Researcher: The target is a helix-turn-helix transcriptional regulator from Hyphomicrobiales, possibly just one domain of it. The binder is a nanobody, numbered sequentially along its chain.

Target: MGKFKTSRGPEKIANLSLRERECLLWVARGKSSWGIGVILGISENTVNFHIKNVMRKLEVTSRTVAAMKAVEFGIIEL

Starting nanobody: EVQLVESGGGLVQAGGSLRLSCAASGFTFSSATLYWYRQAPGKEREWVAAINSEDNTDYADSVKGRFTISRDNSKNTVYLQMNSLKPEDTAVYYCNVETETSSGRIANYWGQGTQVTVSS

Co-folded model of the target and the binder:
């Protein structure tokens, strides 16, 4: 299974904040935004804010696709 | 040490405006994510607005279109412009920062709060 190339390149993908990566890791593990908020000790709205910003940075419209891209590009590890 | 100091609160009539400020120190402001929360008497603290290091913003539905969060990295300050204020906006408003600790963990730090009172 090969890596996908994007015209945006690794610079955009490499610029996820630490909190954004944490939220996305739990998305990849199947947790809801409420569940992630409980795990990280932050509000569900804060989780949603981070996930929206991740989706914008990765140019995707789905949190599941965002998580899949992040695993494929090595941004997060399961 | 992280310090957050809110100011700009006060008493204002319904329909009026206020601008809150939060002066910050003790962390790398330009890379941080900043929030405003509020807490009315007898209620849980409520998320109001957020701004990240790229100036992307989001708002609670109850304030969208009336409140604007902004930041000035040269002054290490985050702002909340509050327009068209309603009595239900009465609360203590808190600044919050999400930043990395010296141990490499993510932590949230709170200011002392500033009181906003909207009279009818």
């Amino acid at each position: 299974m090969g890596k996908f190339k994007t015209s945006r390149g690794p610079e955009k993908i490499a610029n996820l904040s630490l909190r954004e990566r944490e939220c996305l890791l739990w998305v990849a593990r199947g947790k809801s935004s409420w569940g992630i908020g409980v795990i990280l000790g932050i509000s569900e709205n804060t989780v949603n804010f981070h996930i929206k910003n991740v989706m914008r940075k990765l140019e995707v419209t789905s949190r599941t696709v965002a998580a899949m891209k992040a695993v494929e590009f090595g941004i997060i590890e399961l | 040490e992280v310090q957050l100091v809110e100011s700009g609160g006060g008493l204002v009539q319904a329909g009026g405006s206020l601008r809150l400020s939060c002066a910050a120190s003790g962390f790398t402001f330009s890379s941080a994510t900043l929030y405003w929360y509020r807490q009315a008497p007898g209620k849980e603290r409520e998320w109001v607005a957020a701004i990240n290091s790229e100036d992307n913003t989001d708002y609670a539905d109850s304030v969208k279109g009336r409140f604007t969060i902004s930041r000035d990295n040269s002054k290490n300050t985050v702002y909340l412009q509050m327009n068209s204020l309603k009595p239900e906006d009465t609360a203590v408003y808190y600044c919050n920062v999400e930043t990395e600790t010296s141990s490499g963990r993510i932590a949230n730090y709170w200011g002392q709060g500033t009181q906003v009172t909207v009279s009818s």

Where is the site?

Modeller: It is mostly helical. The target presents F49, flanked by T46, H50 and N53, along with the positively charged R19, K52, R56 and K57. L18 lies beside R19. All the structures and outcomes we discuss are computed predictions about this interface, not measurements.

Researcher: The starting design is the current lead. Its N56, in CDR2, hydrogen-bonds to target R56. In CDR3, I106 rests against target L18 and R19, while T99 has no steady contact. Does N56I+T99E+I106S compromise predicted recognition?

Modeller: Yes, severely, and the mutant cannot be placed reliably. Isoleucine cannot make that side-chain hydrogen bond and serine offers less nonpolar surface, but this mutant cannot separate the three effects.

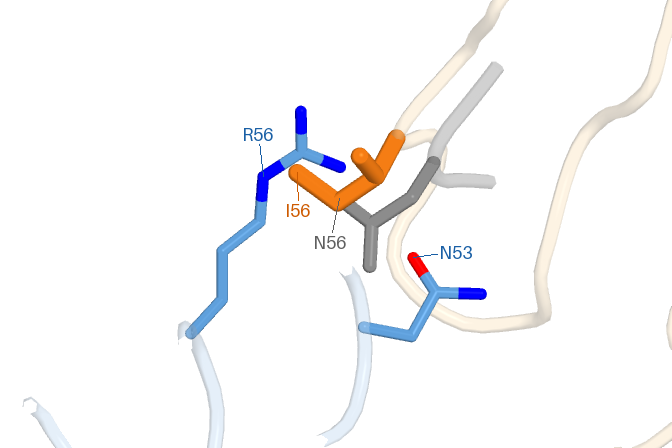
N56I near target N53 and R56, with the old side chain gray, the new one orange and target residues blue. Only one of the repeated predictions is pictured each time, with dashes for its possible hydrogen bonds; the text goes by what most predictions agree on, which may be fewer bonds.

Researcher: Binder G104, in CDR3, only grazes target L18. Does G104Y improve predicted binding?

Modeller: No, it's roughly neutral. Binder E100 gains a hydrogen bond to the L18 backbone, but the tyrosine itself still hardly reaches L18. The current lead stays.

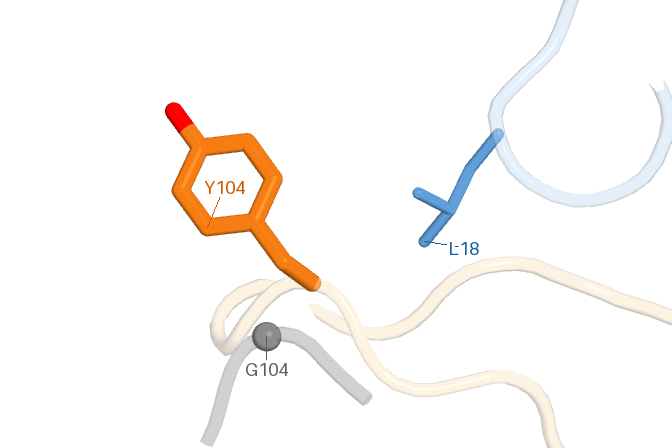
G104Y with target L18.

Researcher: Binder N52, in CDR2, lies against target F49, N56 bonds to R56, and I106 covers L18 and R19. Does N52T+N56I+I106R retain, exceed or fall short of the current lead's modelled binding?

Modeller: It falls far short, with no dependable binding geometry. An arginine beside target R19 could be repelled, though either CDR2 mutation might also be responsible.

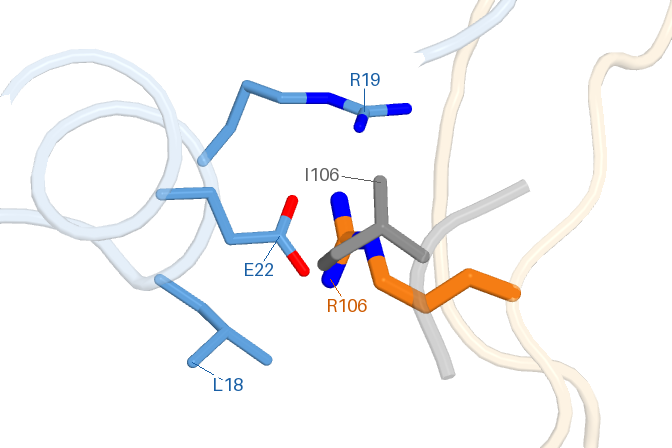
I106R laid onto the earlier design's pose, with target L18, R19 and E22.

Researcher: Binder D58, in CDR2, touches target F49 and forms a salt bridge with K52. Characterise the predicted outcome of D58N.

Modeller: Greatly impaired binding, and the placement becomes uncertain. Asparagine is nearly the same size but neutral, which suggests that the negative charge facing K52 matters.

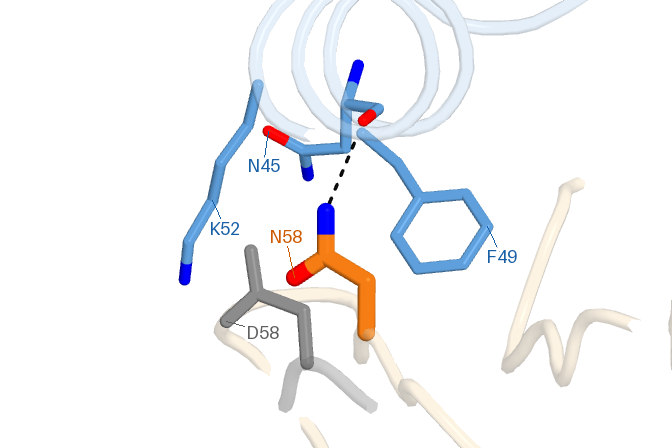
D58N with target N45, F49 and K52.

Researcher: Back to binder G104, at the edge of target L18. Is predicted binding gained or reduced with G104W?

Modeller: Reduced, with no trustworthy pose. Tyrosine is tolerated here, so losing glycine is not enough to explain it. The larger indole ring may be harder to accommodate.

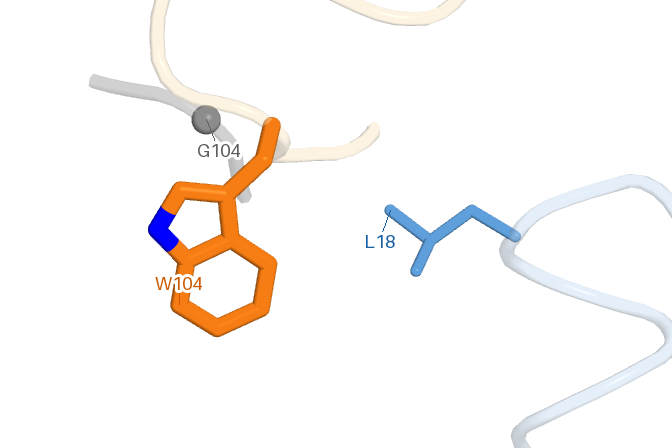
G104W with target L18.

Researcher: Binder N56 both leans on target R56 and hydrogen-bonds to it. Compared with the current lead, does N56I alone improve modelled binding?

Modeller: No, it declines sharply, and no reliable complex emerges. The arginine probably favors a polar partner. This mutation could by itself account for both earlier triple mutants.

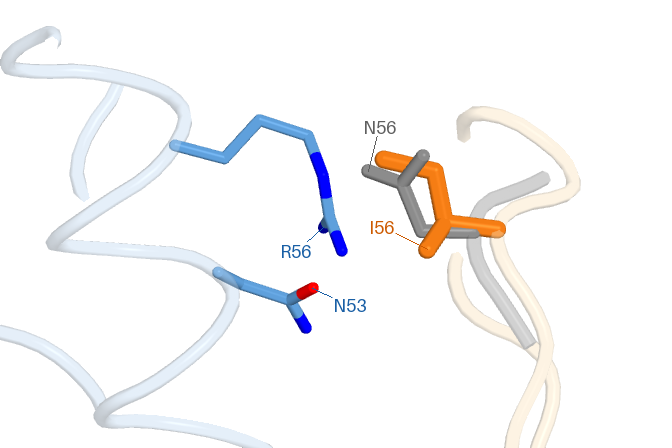
N56I with target N53 and R56.

Researcher: Binder S103 and A107, in CDR3, have no steady target contacts, unlike N56 with its bond to R56. Does N56I+S103R+A107L compromise predicted recognition?

Modeller: Yes, though less than N56I alone. I56 still touches target R56, without the hydrogen bond. Neither R103 nor L107 engages the target steadily, so the contacts don't explain the milder loss.

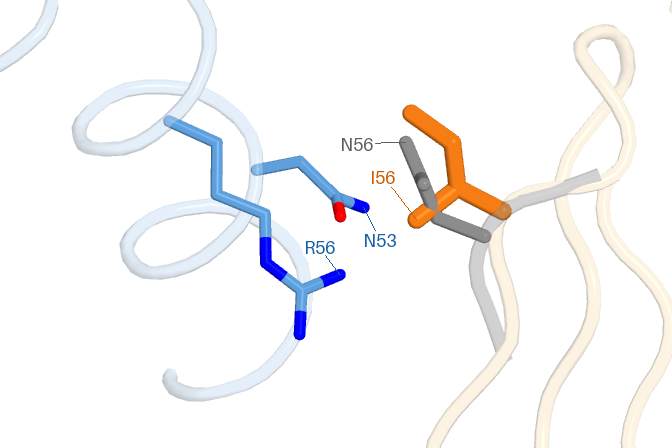
N56I with target N53 and R56.

Researcher: Binder S31 and L34, in CDR1, also lack steady target contacts. Does S31E+L34M+A107G improve predicted binding?

Modeller: No, it makes binding much worse, and the pose is unresolved. No direct contact accounts for that. Altered loop support or flexibility is possible, but no one mutation can be blamed.

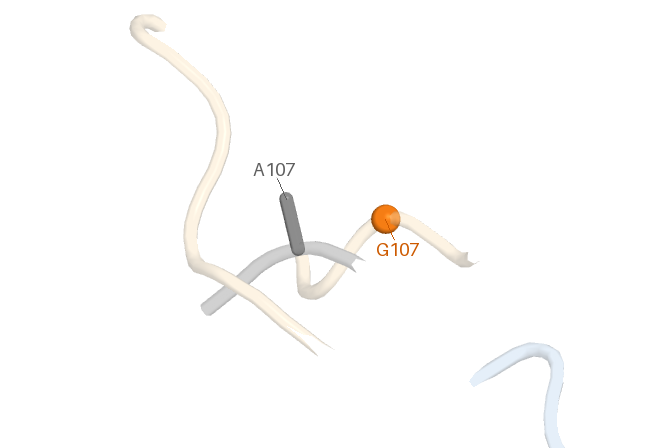
A107G, with no target residue close enough to draw.

Researcher: Binder Y35, in CDR1, sits against target T46 and hydrogen-bonds to H50. N56 bonds to R56, and G104 skims L18. How does Y35V+N56D+G104K compare with the current lead in modelled binding?

Modeller: It exceeds it and becomes the current lead. D56 forms a salt bridge with target R56 and touches N53, while V35 and K104 only brush T46 and L18. Binder T33 now reaches target H50, and framework Y37 contacts and hydrogen-bonds to target S43. The smaller valine may let its neighbors settle closer, but the three mutations aren't separated here.

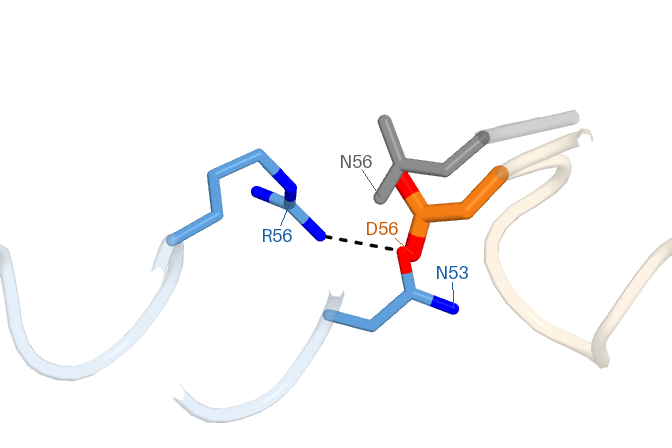
N56D with target N53 and R56.

Researcher: Binder N52 rests on target F49. What is the predicted outcome of N52W?

Modeller: Heavily impaired binding. The tryptophan touches target F49, K52 and N53, but the nanobody adopts a different pose. The ring probably doesn't fit the original arrangement, so its extra contacts bring no net benefit.

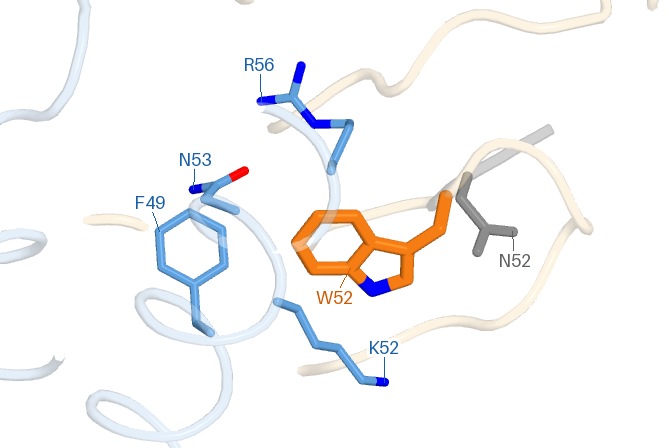
N52W with target F49, K52, N53 and R56, the old binder laid onto the new pose.

Researcher: Binder D56 touches target N53 and pairs with the charge of R56. Is modelled binding gained or reduced by reverting it with D56N?

Modeller: Gained, and this becomes the current lead. N56 keeps the N53 contact and hydrogen-bonds to R56, while binder E98 adds contact with target R19. A neutral amide may cost less to remove from water than a carboxylate. The earlier gain therefore seems to come from Y35V, G104K or both.

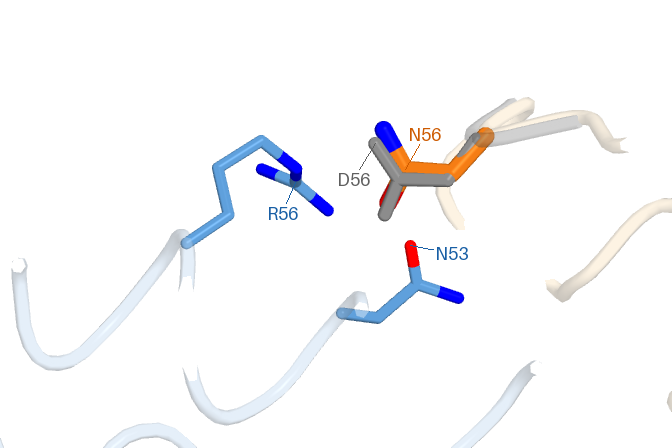
D56N with target N53 and R56.

Researcher: Binder I106 now lies against target R19. Compared with the current lead, does I106V have better predicted binding?

Modeller: Yes, and it is carried forward. V106 touches both L18 and R19. Binder E100 gains a hydrogen bond to the L18 backbone and binder N108 one to R19, although E98 loses contact with target I42. Removing one carbon may let CDR3 seat better while keeping a nonpolar contact.

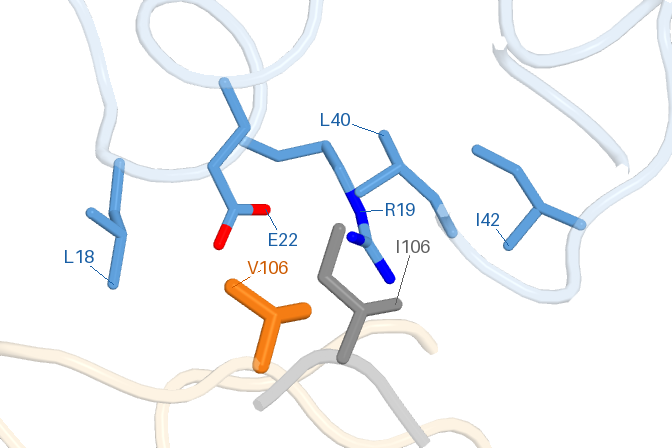
I106V with target L18, R19, E22, L40 and I42.

Researcher: Binder A50, in CDR2, also meets target F49. Does A50V compromise predicted recognition?

Modeller: No, it is essentially unaffected, and the current lead stays. V50 still meets F49. Binder N56 gains contact with F49 and framework W47 with target S43, but T33 loses F49 and Y37 loses its hydrogen bonds to S43 and T46. These changes seem to cancel.

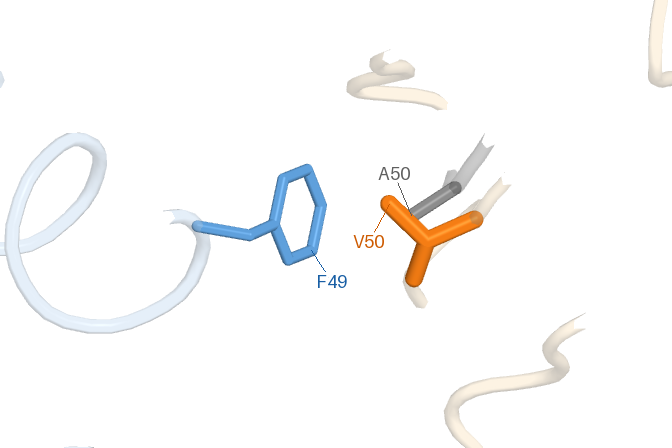
A50V with target F49.

Researcher: Binder V35 grazes target T46, I51 in CDR2 grazes F49, and D58 touches F49 and pairs with K52. Does V35I+I51D+D58H improve modelled binding?

Modeller: No, it makes it far worse, leaving no credible placement. Losing the charge at 58 fits the D58N result, but aspartate at the usually inward-facing position 51, or added bulk at 35, could contribute.

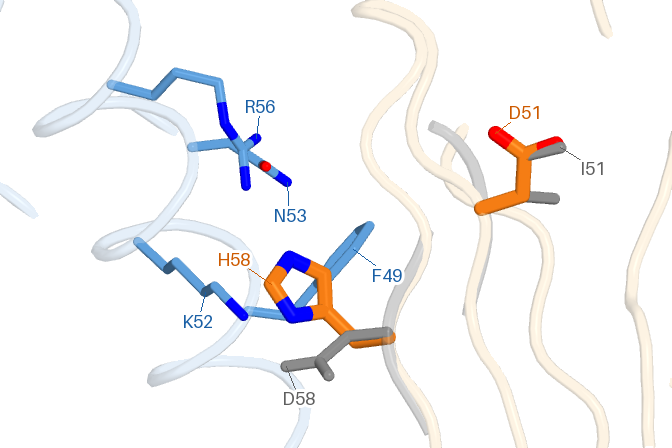
D58H and I51D laid onto the earlier design's pose, with target F49, K52, N53 and R56.

Researcher: Binder E98, in CDR3, forms a salt bridge with target R19 and a hydrogen bond with H50. Does E98D retain, exceed or fall short of the current lead's predicted binding?

Modeller: It falls short. D98 keeps both interactions and presses against R19, but binder N108 loses its bond to R19. The shorter side chain may hold that arginine in a less favorable position.

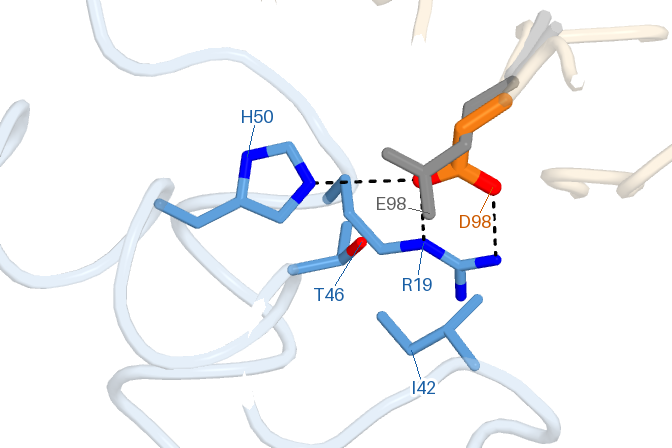
E98D with target R19, I42, T46 and H50.

Researcher: For that same glutamate between target R19 and H50, characterise the modelled outcome of E98I.

Modeller: Severely impaired binding, with no well-defined pose. Isoleucine can supply neither polar interaction. Taken with E98D, this suggests that charge matters greatly and reach matters too.

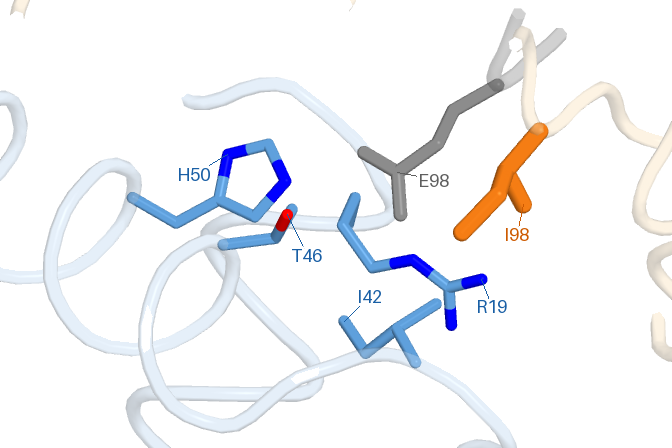
E98I laid onto the earlier design's pose, with target R19, I42, T46 and H50.

Researcher: Binder R105, in CDR3, makes only glancing contact with target L18. Is predicted binding gained or reduced with R105K?

Modeller: Neither; it's about the same. Lysine keeps the charge and the marginal contact, so probably little changes for the target. The current lead stays.

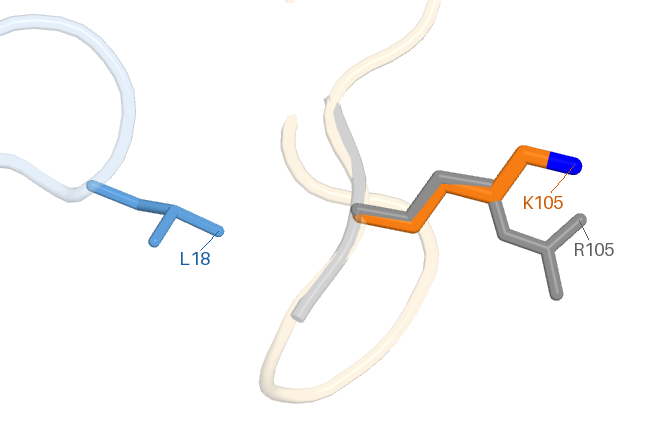
R105K with target L18.

Researcher: Binder S103 now just brushes target L18. Against the current lead, does S103D improve modelled binding?

Modeller: No, it's on a par and isn't adopted. D103 has no steady target contact, so its charge apparently finds no partner.

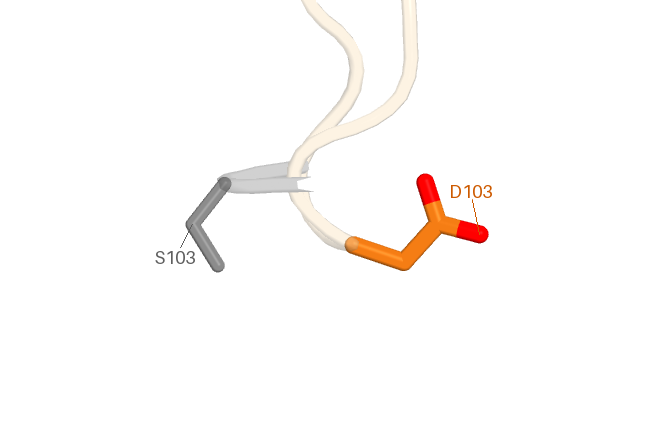
S103D, the old binder laid onto the new pose, with no target residue close enough to draw.

Researcher: Binder N108, in CDR3, hydrogen-bonds to target R19. Does N108L compromise predicted recognition?

Modeller: No, it is roughly unchanged. The bond goes, but L108 and binder E98 both gain contact with target I42, which plausibly compensates. The current lead stays.

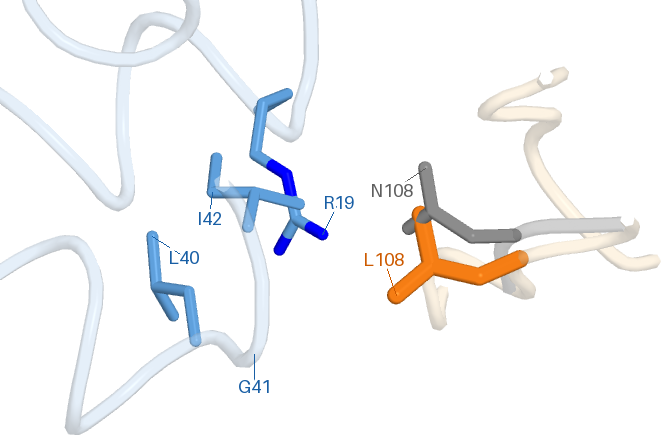
N108L with target R19, L40, G41 and I42.

Researcher: Which design is best overall?

Modeller: The one carrying Y35V+G104K+I106V. Its interface is confidently modelled, and its predicted binding is far better than the starting design's.

Final nanobody: EVQLVESGGGLVQAGGSLRLSCAASGFTFSSATLVWYRQAPGKEREWVAAINSEDNTDYADSVKGRFTISRDNSKNTVYLQMNSLKPEDTAVYYCNVETETSSKRVANYWGQGTQVTVSS

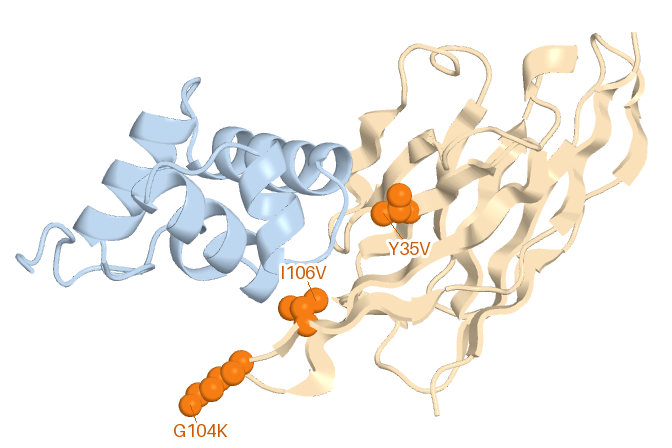
The final complex, target pale blue and binder pale orange, with side chains that differ from the start as orange spheres.

Researcher: What does this target want from a binder?

Modeller: The predictions favor precisely placed polar partners: aspartate at binder 58 for target K52, glutamate at 98 for R19 and H50, and neutral asparagine at 56 for R56. Binder E54 also pairs with target K57, though it sits near the like-charged E20 and is untested.

Around target F49, they favor compact residues: binder T33, N52, and alanine or valine at 50. Framework Y37 and W47 hydrogen-bond to target T46. Valine at 106 suits target L18 and R19, with binder E100 and N108 bonding alongside. V35 and K104 help as a pair, with their separate contributions unknown.

Binder positions 103, 105 and 108 tolerate the single substitutions tried. The predictions argue against removing the charge at 58 or 98, shortening E98, and placing isoleucine at 56 or tryptophan at 52 or 104.